The starting design is an antibody Fv that sits across the helices of its target, a plasmid stabilization protein from Methylosinus. Every complex described here is a computed model, and every binding outcome is a prediction drawn from it.

Target: MARLVVTKLAEADLAGILAGVASEAGVGTAEKYCARFESFFDRLSVYPESYPTRPSLGSHIRVGVVFPYLVIYRHDAAEDMIGVLRILHGRRDITRDLLRA

Starting design: VH: EVQLQESGPSLVKPSQTLSLTCSVTGDHLRFFSRSWIRKFPGNKLEYMGYINMFGFPKYHPSLKSRISITRDTSKNQYYLQLNSVTTEDTATYYCARMTSGYWGQGTSVTVSS VL: DIVLTQSPATLSVTPGDSVSLSCRASQSDDDDLHWYQQKSHESPRLLIKYASVRVSGIPSRFSGSGSGTDFTLSINSVETEDFGMYFCQQAEPWPNTFGGGTKLEIK

Backbone model:
């Protein structure tokens, strides 16, 4: 199992998403998204290369999906580590600048 | 490295409230659900409940009337309160991040007069 | 609630023996079944995730198998450090539950 760590940007991304979902669709819907994200991270730690690479965003960058959101992460196979970089709505244009800390 | 550490009293009298703290280092509370699990004498485990990434708790139905799980993200701590304890609440209490399987060392709590 | 029934309750073996520990779920549990080891005075240690995936750092003598309702943890050539309690745990649906445990002890 890969060690999964998150950036401060990704943590803030998720907090904003869950707060927005709670405001617009209610706390129960926000709780369902929490469960979906946590299940996604748990499975990602077991299968770190289950999503395609996106080389235009950088070396070893991959993009997973928790619809409608995209989870942008890096898998370092040598260190057996996953870094979650950003979590963004799928309609947003994703550029290399959005991944900079 | 991720580390979890339970703290609180080792002895609580019946009818009182058991209060425990989990202190977390090497990890950010706001990203993963945080759990409380206890092990009874006789080696039986019970998943007591958790607080999710949004800060909302979910409790085992058998405990729902007397359990509270809260957190303070500024202190990187989360908490267990168990009201109206009896001798059946005597157990070793663990805090855990079930995603990736990180557990505290456990704290033994005895409920006795 | 899903009830997890572990058997046997106690398994007495000599180091070097190979053993299988059973966990049966009261309802079909896809691959959300996990295995933990707990030695005396230690915290639970995750061995196997999703029925069959060995956690990094766990010795290759441990393996998991099964699906649906019947799951098995196998230990090929038990070592002295392997004695202790073994629990299965299901993670979906809520409430999450643990099996009653199997004690692996020296004969």
């Amino acid at each position: 199992m890969a060690r999964l760590v998150v950036t401060k940007l990704a943590e803030a991304d998720l907090a904003g998403i869950l707060a927005g979902v709670a405001s617009e669709a209610g706390v129960g819907t926000a709780e369902k998204y929490c469960a979906r994200f946590e299940s996604f991270f748990d499975r990602l730690s077991v299968y770190p290369e289950s999503y395609p690479t996106r080389p235009s965003l950088g070396s070893h960058i991959r993009v997973g999906v928790v619809f409608p959101y995209l989870v942008i992460y890096r898998h370092d196979a040598a260190e057996d580590m996953i870094g979650v970089l950003r979590i963004l709505h799928g309609r947003r244009d994703i550029t290399r600048d959005l991944l900079r800390a | 490295e991720v580390q979890l550490q339970e703290s609180g009293p080792s002895l609580v009298k019946p009818s009182q409230t058991l209060s425990l703290t989990c202190s977390v280092t090497g990890d950010h509370l706001r990203f993963f659900s945080r759990s409380w699990i206890r092990k009874f004498p006789g080696n039986k485990l019970e998943y007591m409940g958790y607080i999710n990434m949004f800060g909302f708790p979910k409790y085992h139905p058998s405990l729902k009337s007397r359990i509270s799980i809260t957190r303070d993200t500024s202190k990187n701590q989360y908490y267990l309160q168990l009201n109206s304890v009896t001798t059946e609440d005597t157990a070793t209490y663990y805090c855990a991040r079930m995603t990736s399987g990180y557990w505290g060392q456990g704290t033994s709590v005895t409920v006795s007069s | 609630d899903i009830v997890l029934t572990q058997s046997p309750a106690t398994l007495s073996v000599t180091p070097g023996d190979s053993v299988s520990l059973s966990c049966r779920a009261s309802q079909s549990d896809d691959d959300d079944l996990h295995w933990y080891q707990q030695k005396s005075h230690e915290s639970p240690r995750l061995l196997i995730k999703y029925a069959s995936v060995r956690v990094s750092g766990i010795p290759s003598r441990f393996s998991g198998s099964g699906s649906g309702t019947d799951f098995t943890l196998s230990i090929n050539s038990v070592e002295t450090e392997d004695f202790g309690m073994y629990f299965c745990q299901q993670a979906e649906p809520w409430p999450n539950t643990f099996g009653g445990g199997t004690k692996l002890e020296i004969k």

Numbering runs sequentially along the target and along the binder's heavy chain (HC) and light chain (LC). HC Phe31 nestles among target Val6, Glu11, Leu14, Phe41 and Ile87, while CDR-H2 covers a largely nonpolar surface around target Leu18 and Cys34. Elsewhere the interface turns polar: HC Ser33 and Thr99 hydrogen-bond to target Glu38, and the LC engages target Asp42 and Arg43.

## HC Arg30Thr

Swapping HC Arg30 for threonine in CDR-H1 leaves the ranking about level, so the starting design stays. Arginine rests against target Glu11, which threonine only grazes. Despite their opposite charges, the original pair seems to contribute little.

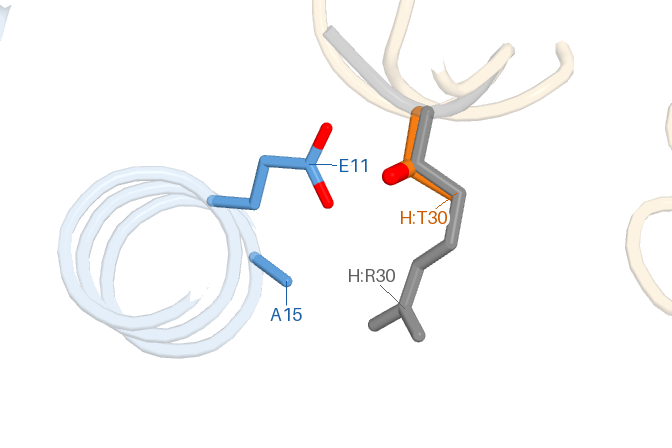
HC Arg30Thr near target Glu11 and Ala15, with the old side chain gray, the new one orange and target residues blue. Throughout, dashed lines are the polar contacts of just the one model drawn; the text goes by what most predictions agree on, which may be fewer bonds.

## HC Phe32Tyr/Ser33Tyr

With tyrosines at HC 32 and 33, the variant ranks lower. Phe32 had touched target Leu4, and Ser33 had hydrogen-bonded to target Glu38. The new complex is too uncertain to interpret, though a ring may not fit where the small serine sat.

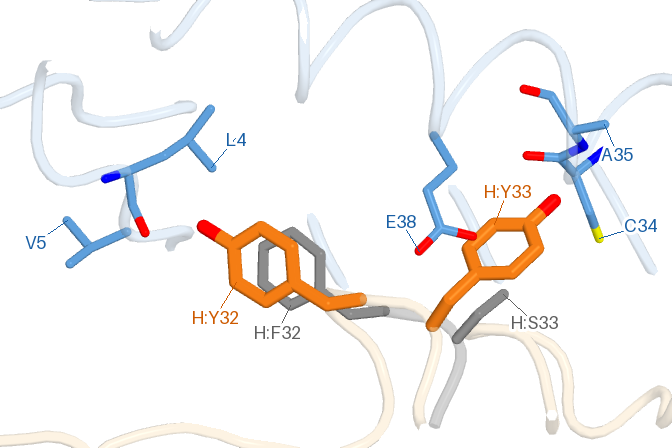
HC Phe32Tyr/Ser33Tyr laid onto the earlier pose, near target Leu4, Cys34 and Glu38.

## HC Phe31Val/Thr99Asp

HC Phe31Val/Thr99Asp is predicted to diminish binding sharply. No reliable placement emerges. Valine probably underfills the hydrophobic patch around target Leu14 and Phe41, and aspartate would bring negative charge beside target Glu38 and Asp42. Either swap could be responsible.

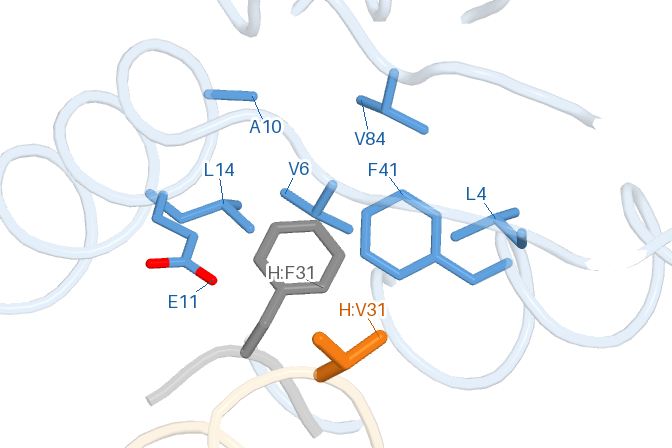
HC Phe31Val among target Val6, Glu11, Leu14 and Phe41.

## LC Asn96Trp

LC Asn96Trp, in CDR-L3, scores about the same and is not kept. Neither side chain holds a lasting contact with the target. HC Thr99 lets go of target Glu38 and Asp42 here, which suggests that its contacts are dispensable.

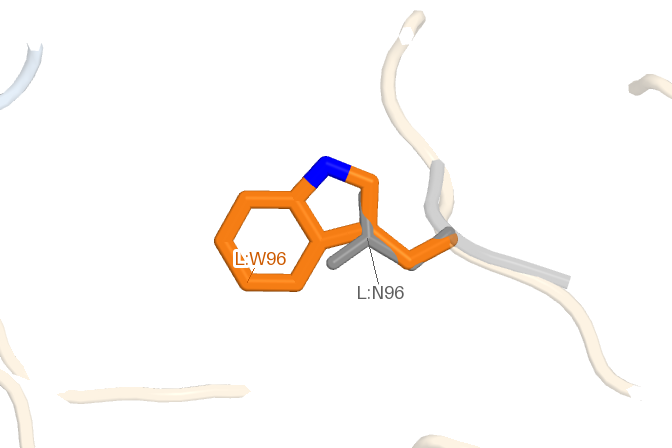
LC Asn96Trp, with no target residue near enough to show.

## HC Phe31Tyr/Ser33Arg with LC Tyr50His

Combining HC Phe31Tyr/Ser33Arg with LC Tyr50His scores below the starting design. Its position on the target is unclear, and there are several suspects: a hydroxyl added to a mostly nonpolar patch, a long arginine crowding target Glu38, and a shorter ring that may miss Tyr50's hydrogen bond to target Asp42.

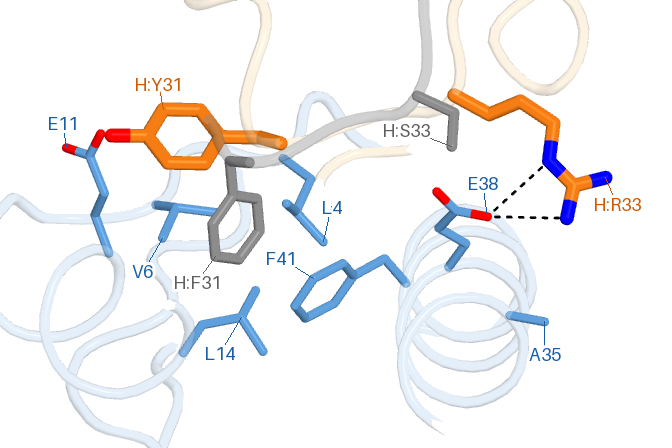
HC Phe31Tyr/Ser33Arg near target Val6, Leu14, Glu38 and Phe41.

## HC Thr99Leu with LC Tyr50Arg

The variant carrying HC Thr99Leu and LC Tyr50Arg ranks far worse. Its contacts cannot be assigned with confidence. Leucine lacks the hydroxyl that threonine offers target Glu38. Arginine might suit target Asp42, but it replaces a ring lying against target Arg43 and Val46, and Arg43 could repel it.

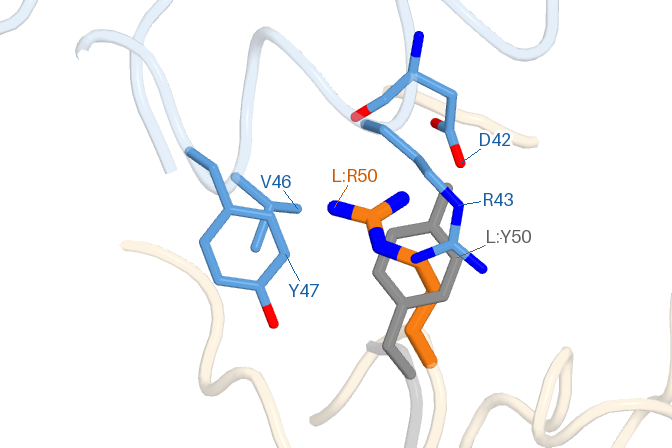
LC Tyr50Arg laid onto the earlier pose, beside target Asp42, Arg43, Val46 and Tyr47.

## LC Asp32Asn/Val53Ala

LC Asp32Asn/Val53Ala ranks higher and becomes the best design so far. At LC 32, a salt bridge to target Arg43 becomes a hydrogen bond, while LC Ala53 meets target Tyr47 where valine met Val46. LC Tyr50 now also leans on target Asp42, and HC Phe31 parts from target Glu11.

Less negative charge near an acidic stretch of helix may help, as may a closer fit from the smaller alanine. The two effects cannot be separated.

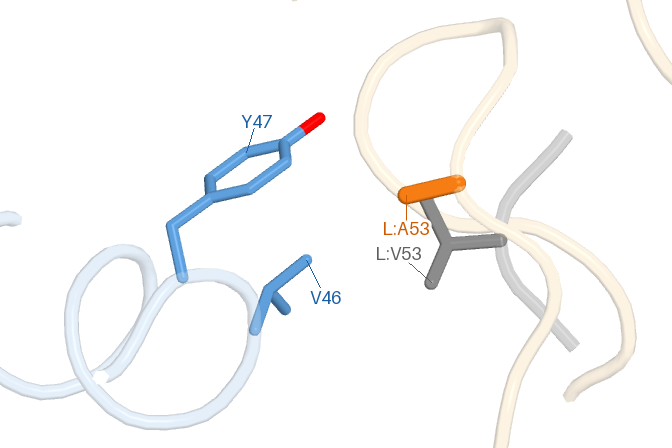
LC Val53Ala beside target Val46 and Tyr47.

## HC Phe32Ile/Ser33Asn with LC Tyr50Ile

Adding HC Phe32Ile/Ser33Asn and LC Tyr50Ile puts the variant far below the best design so far. No dependable arrangement is found. Phe32 was only brushing target Leu4 and Glu38, so the likelier costs are disturbing Ser33's bonds to Glu38 and removing Tyr50's ring and hydroxyl.

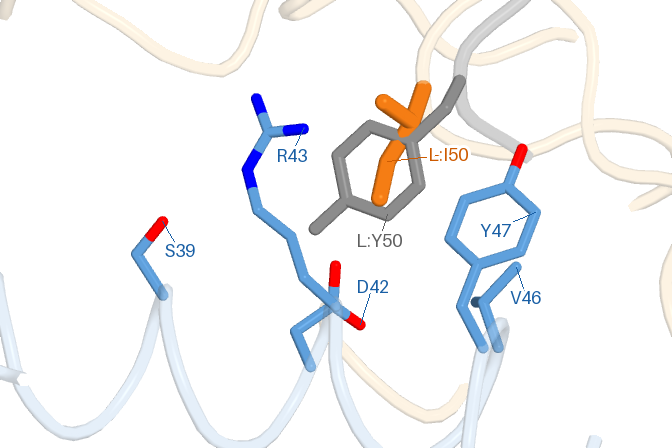
LC Tyr50Ile near target Asp42, Arg43 and Val46.

## HC Met53Phe

HC Met53Phe makes little difference to the ranking, and methionine stays. Both residues touch target Leu14 and Cys34, and the ring trades contact with target Glu38 for Leu18. This surface appears to accept either hydrophobic shape.

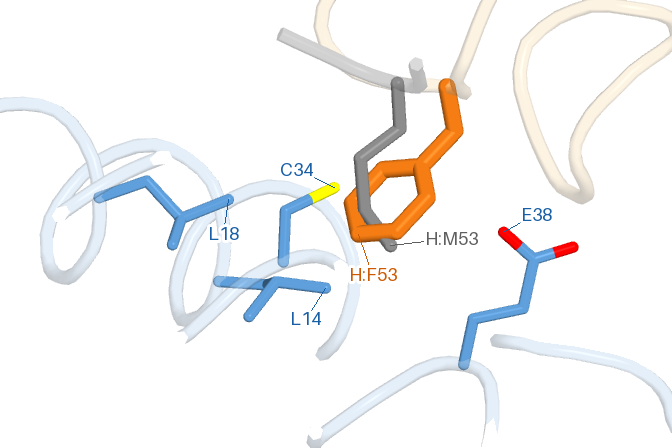
HC Met53Phe among target Leu14, Leu18, Cys34 and Glu38.

## LC Asp31Glu/Tyr50Met

A large drop in binding is predicted for LC Asp31Glu/Tyr50Met. Glutamate keeps the charge yet loses the salt bridge to target Arg43, and LC Asn32's bond to that arginine also goes. Methionine still lies against target Asp42 and Arg43, but gives up the Asp42 hydrogen bond and the Val46 contact. LC Ala53 picks up target Val46, apparently too little to offset the broken polar network.

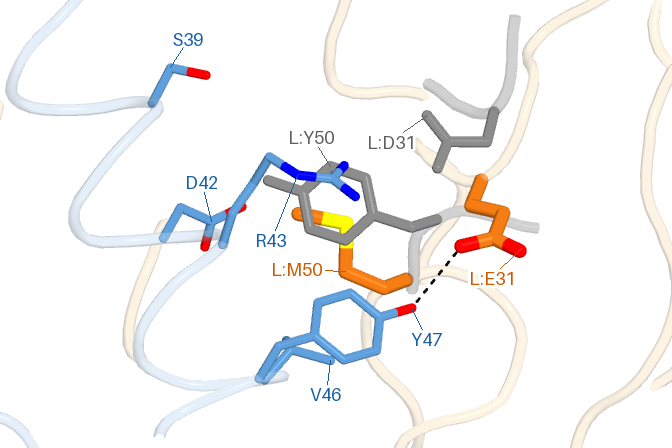
LC Asp31Glu/Tyr50Met facing target Asp42, Arg43 and Val46.

## HC His28Trp/Phe32Arg

HC His28Trp/Phe32Arg ranks on a par with the best design so far and is set aside. Neither residue at HC 28 steadily engages the target, and arginine skims target Leu4 and Glu38 much as phenylalanine did. HC Phe31 gains target Glu11 but loses Phe41. Such drastic swaps are probably tolerated because both side chains are peripheral here.

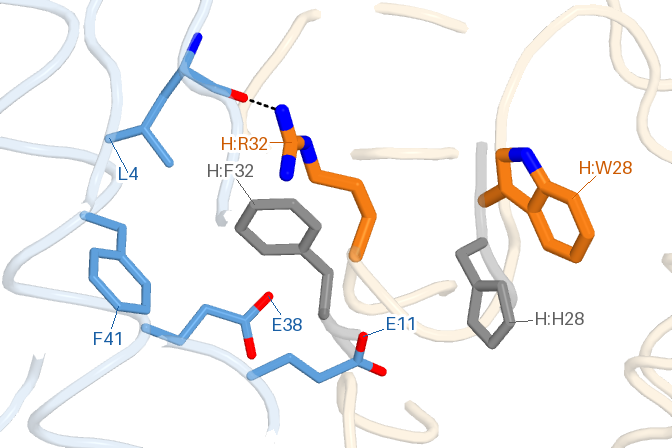
HC His28Trp/Phe32Arg near target Leu4, Glu11, Glu38 and Phe41.

## HC Phe54Met

HC Phe54Met is predicted to boost binding and is carried forward. Phenylalanine lay on target Leu18 and Ala19, whereas methionine keeps Leu18 and reaches Ala30 and Cys34. Its flexible chain may settle between the helices better than a rigid ring. Elsewhere, HC His28 gains a hydrogen bond to target Glu11, and HC Met53 leaves target Glu38.

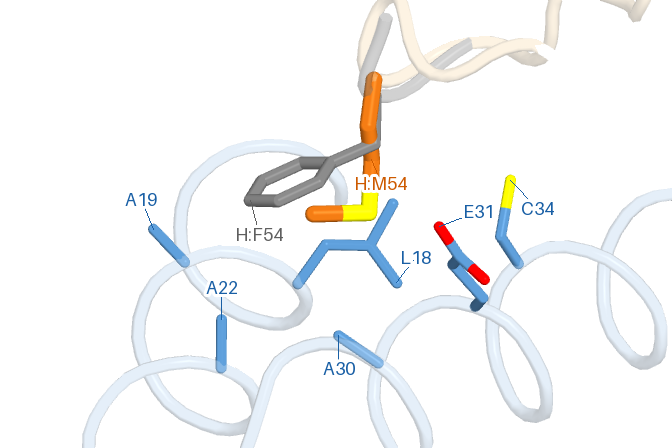
HC Phe54Met among target Leu18, Ala19, Ala30 and Cys34.

## HC Phe56Ile

The ranking holds steady with HC Phe56Ile, so phenylalanine remains. The ring touches target Val27 and Glu31, while isoleucine reaches only Glu31, and HC His28's bond to target Glu11 disappears. Neither lost contact seems decisive.

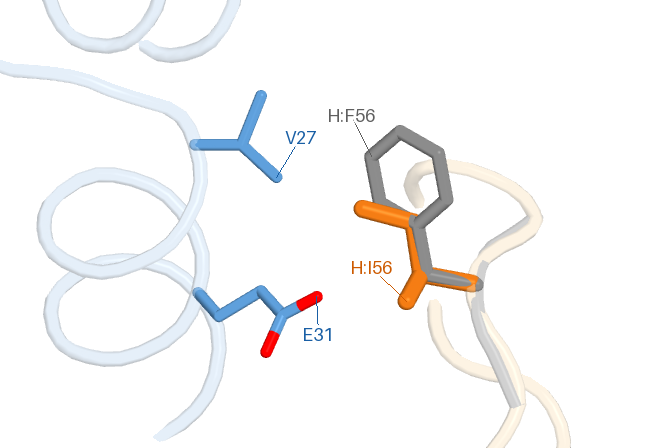
HC Phe56Ile beside target Val27 and Glu31.

## HC Leu29Asn/Arg30Thr/Ser100Gly

HC Leu29Asn/Arg30Thr/Ser100Gly scores above the best design so far and takes its place. HC 29 has no stable target contact before or after, and Thr30 drops arginine's faint touch on target Glu11. Gly100 loses serine's backbone hydrogen bond to target Asp42, merely grazing it and target Met1. HC Met53 gains target Leu18.

These contacts do not readily explain the gain. Altered loop shape is a possibility, but no single swap can take the credit.

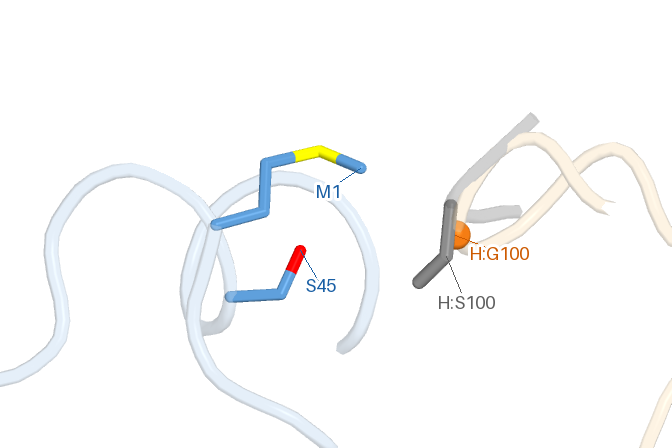
HC Ser100Gly near target Met1 and Ser45.

## HC His28Ser

With HC His28Ser the ranking is essentially unchanged, and histidine is retained. Histidine sits against target Val6 and hydrogen-bonds to its backbone and to target Glu11. Serine keeps only the Glu11 bond, so the Val6 contacts appear to add little.

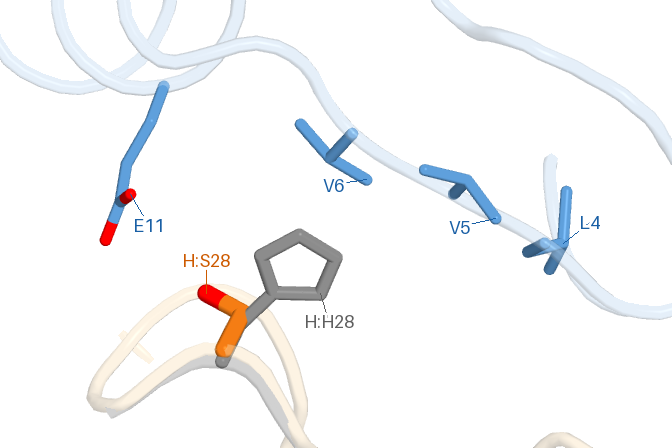
HC His28Ser near target Val6 and Glu11.

## What the predictions favor

The best design overall carries HC Leu29Asn/Arg30Thr/Phe54Met/Ser100Gly and LC Asp32Asn/Val53Ala. It ranks far higher than the start, and its interface is modeled with confidence.

Final design: VH: EVQLQESGPSLVKPSQTLSLTCSVTGDHNTFFSRSWIRKFPGNKLEYMGYINMMGFPKYHPSLKSRISITRDTSKNQYYLQLNSVTTEDTATYYCARMTGGYWGQGTSVTVSS VL: DIVLTQSPATLSVTPGDSVSLSCRASQSDDDNLHWYQQKSHESPRLLIKYASARVSGIPSRFSGSGSGTDFTLSINSVETEDFGMYFCQQAEPWPNTFGGGTKLEIK

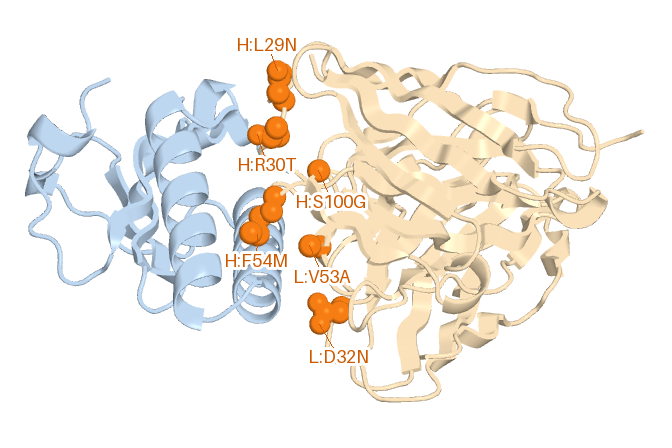
The whole final complex, with the target pale blue, the binder pale orange and side chains that differ from the start as orange spheres.

On the target's nonpolar surface, the predictions favor phenylalanine at HC 31 against target Val6, Leu14 and Phe41, methionine or phenylalanine at HC 53, and flexible methionine at HC 54, spanning target Leu18, Ala30 and Cys34. On the charged stretch, they favor a small serine at HC 33 for target Glu38, LC Tyr50 and the untested LC Lys49 for target Asp42, and LC Asp31 with a neutral LC Asn32 for target Arg43. Small residues at LC 53 and HC 100 belong to improved variants, though neither was tested alone. HC 28, 30, 32 and 56 each tolerate some change.

The swaps to avoid are those at HC Phe31, HC Ser33 and LC Tyr50. Every variant that altered any of them ranked lower, although always with another swap alongside. The safest reading is to preserve these anchors and refine the fit around them.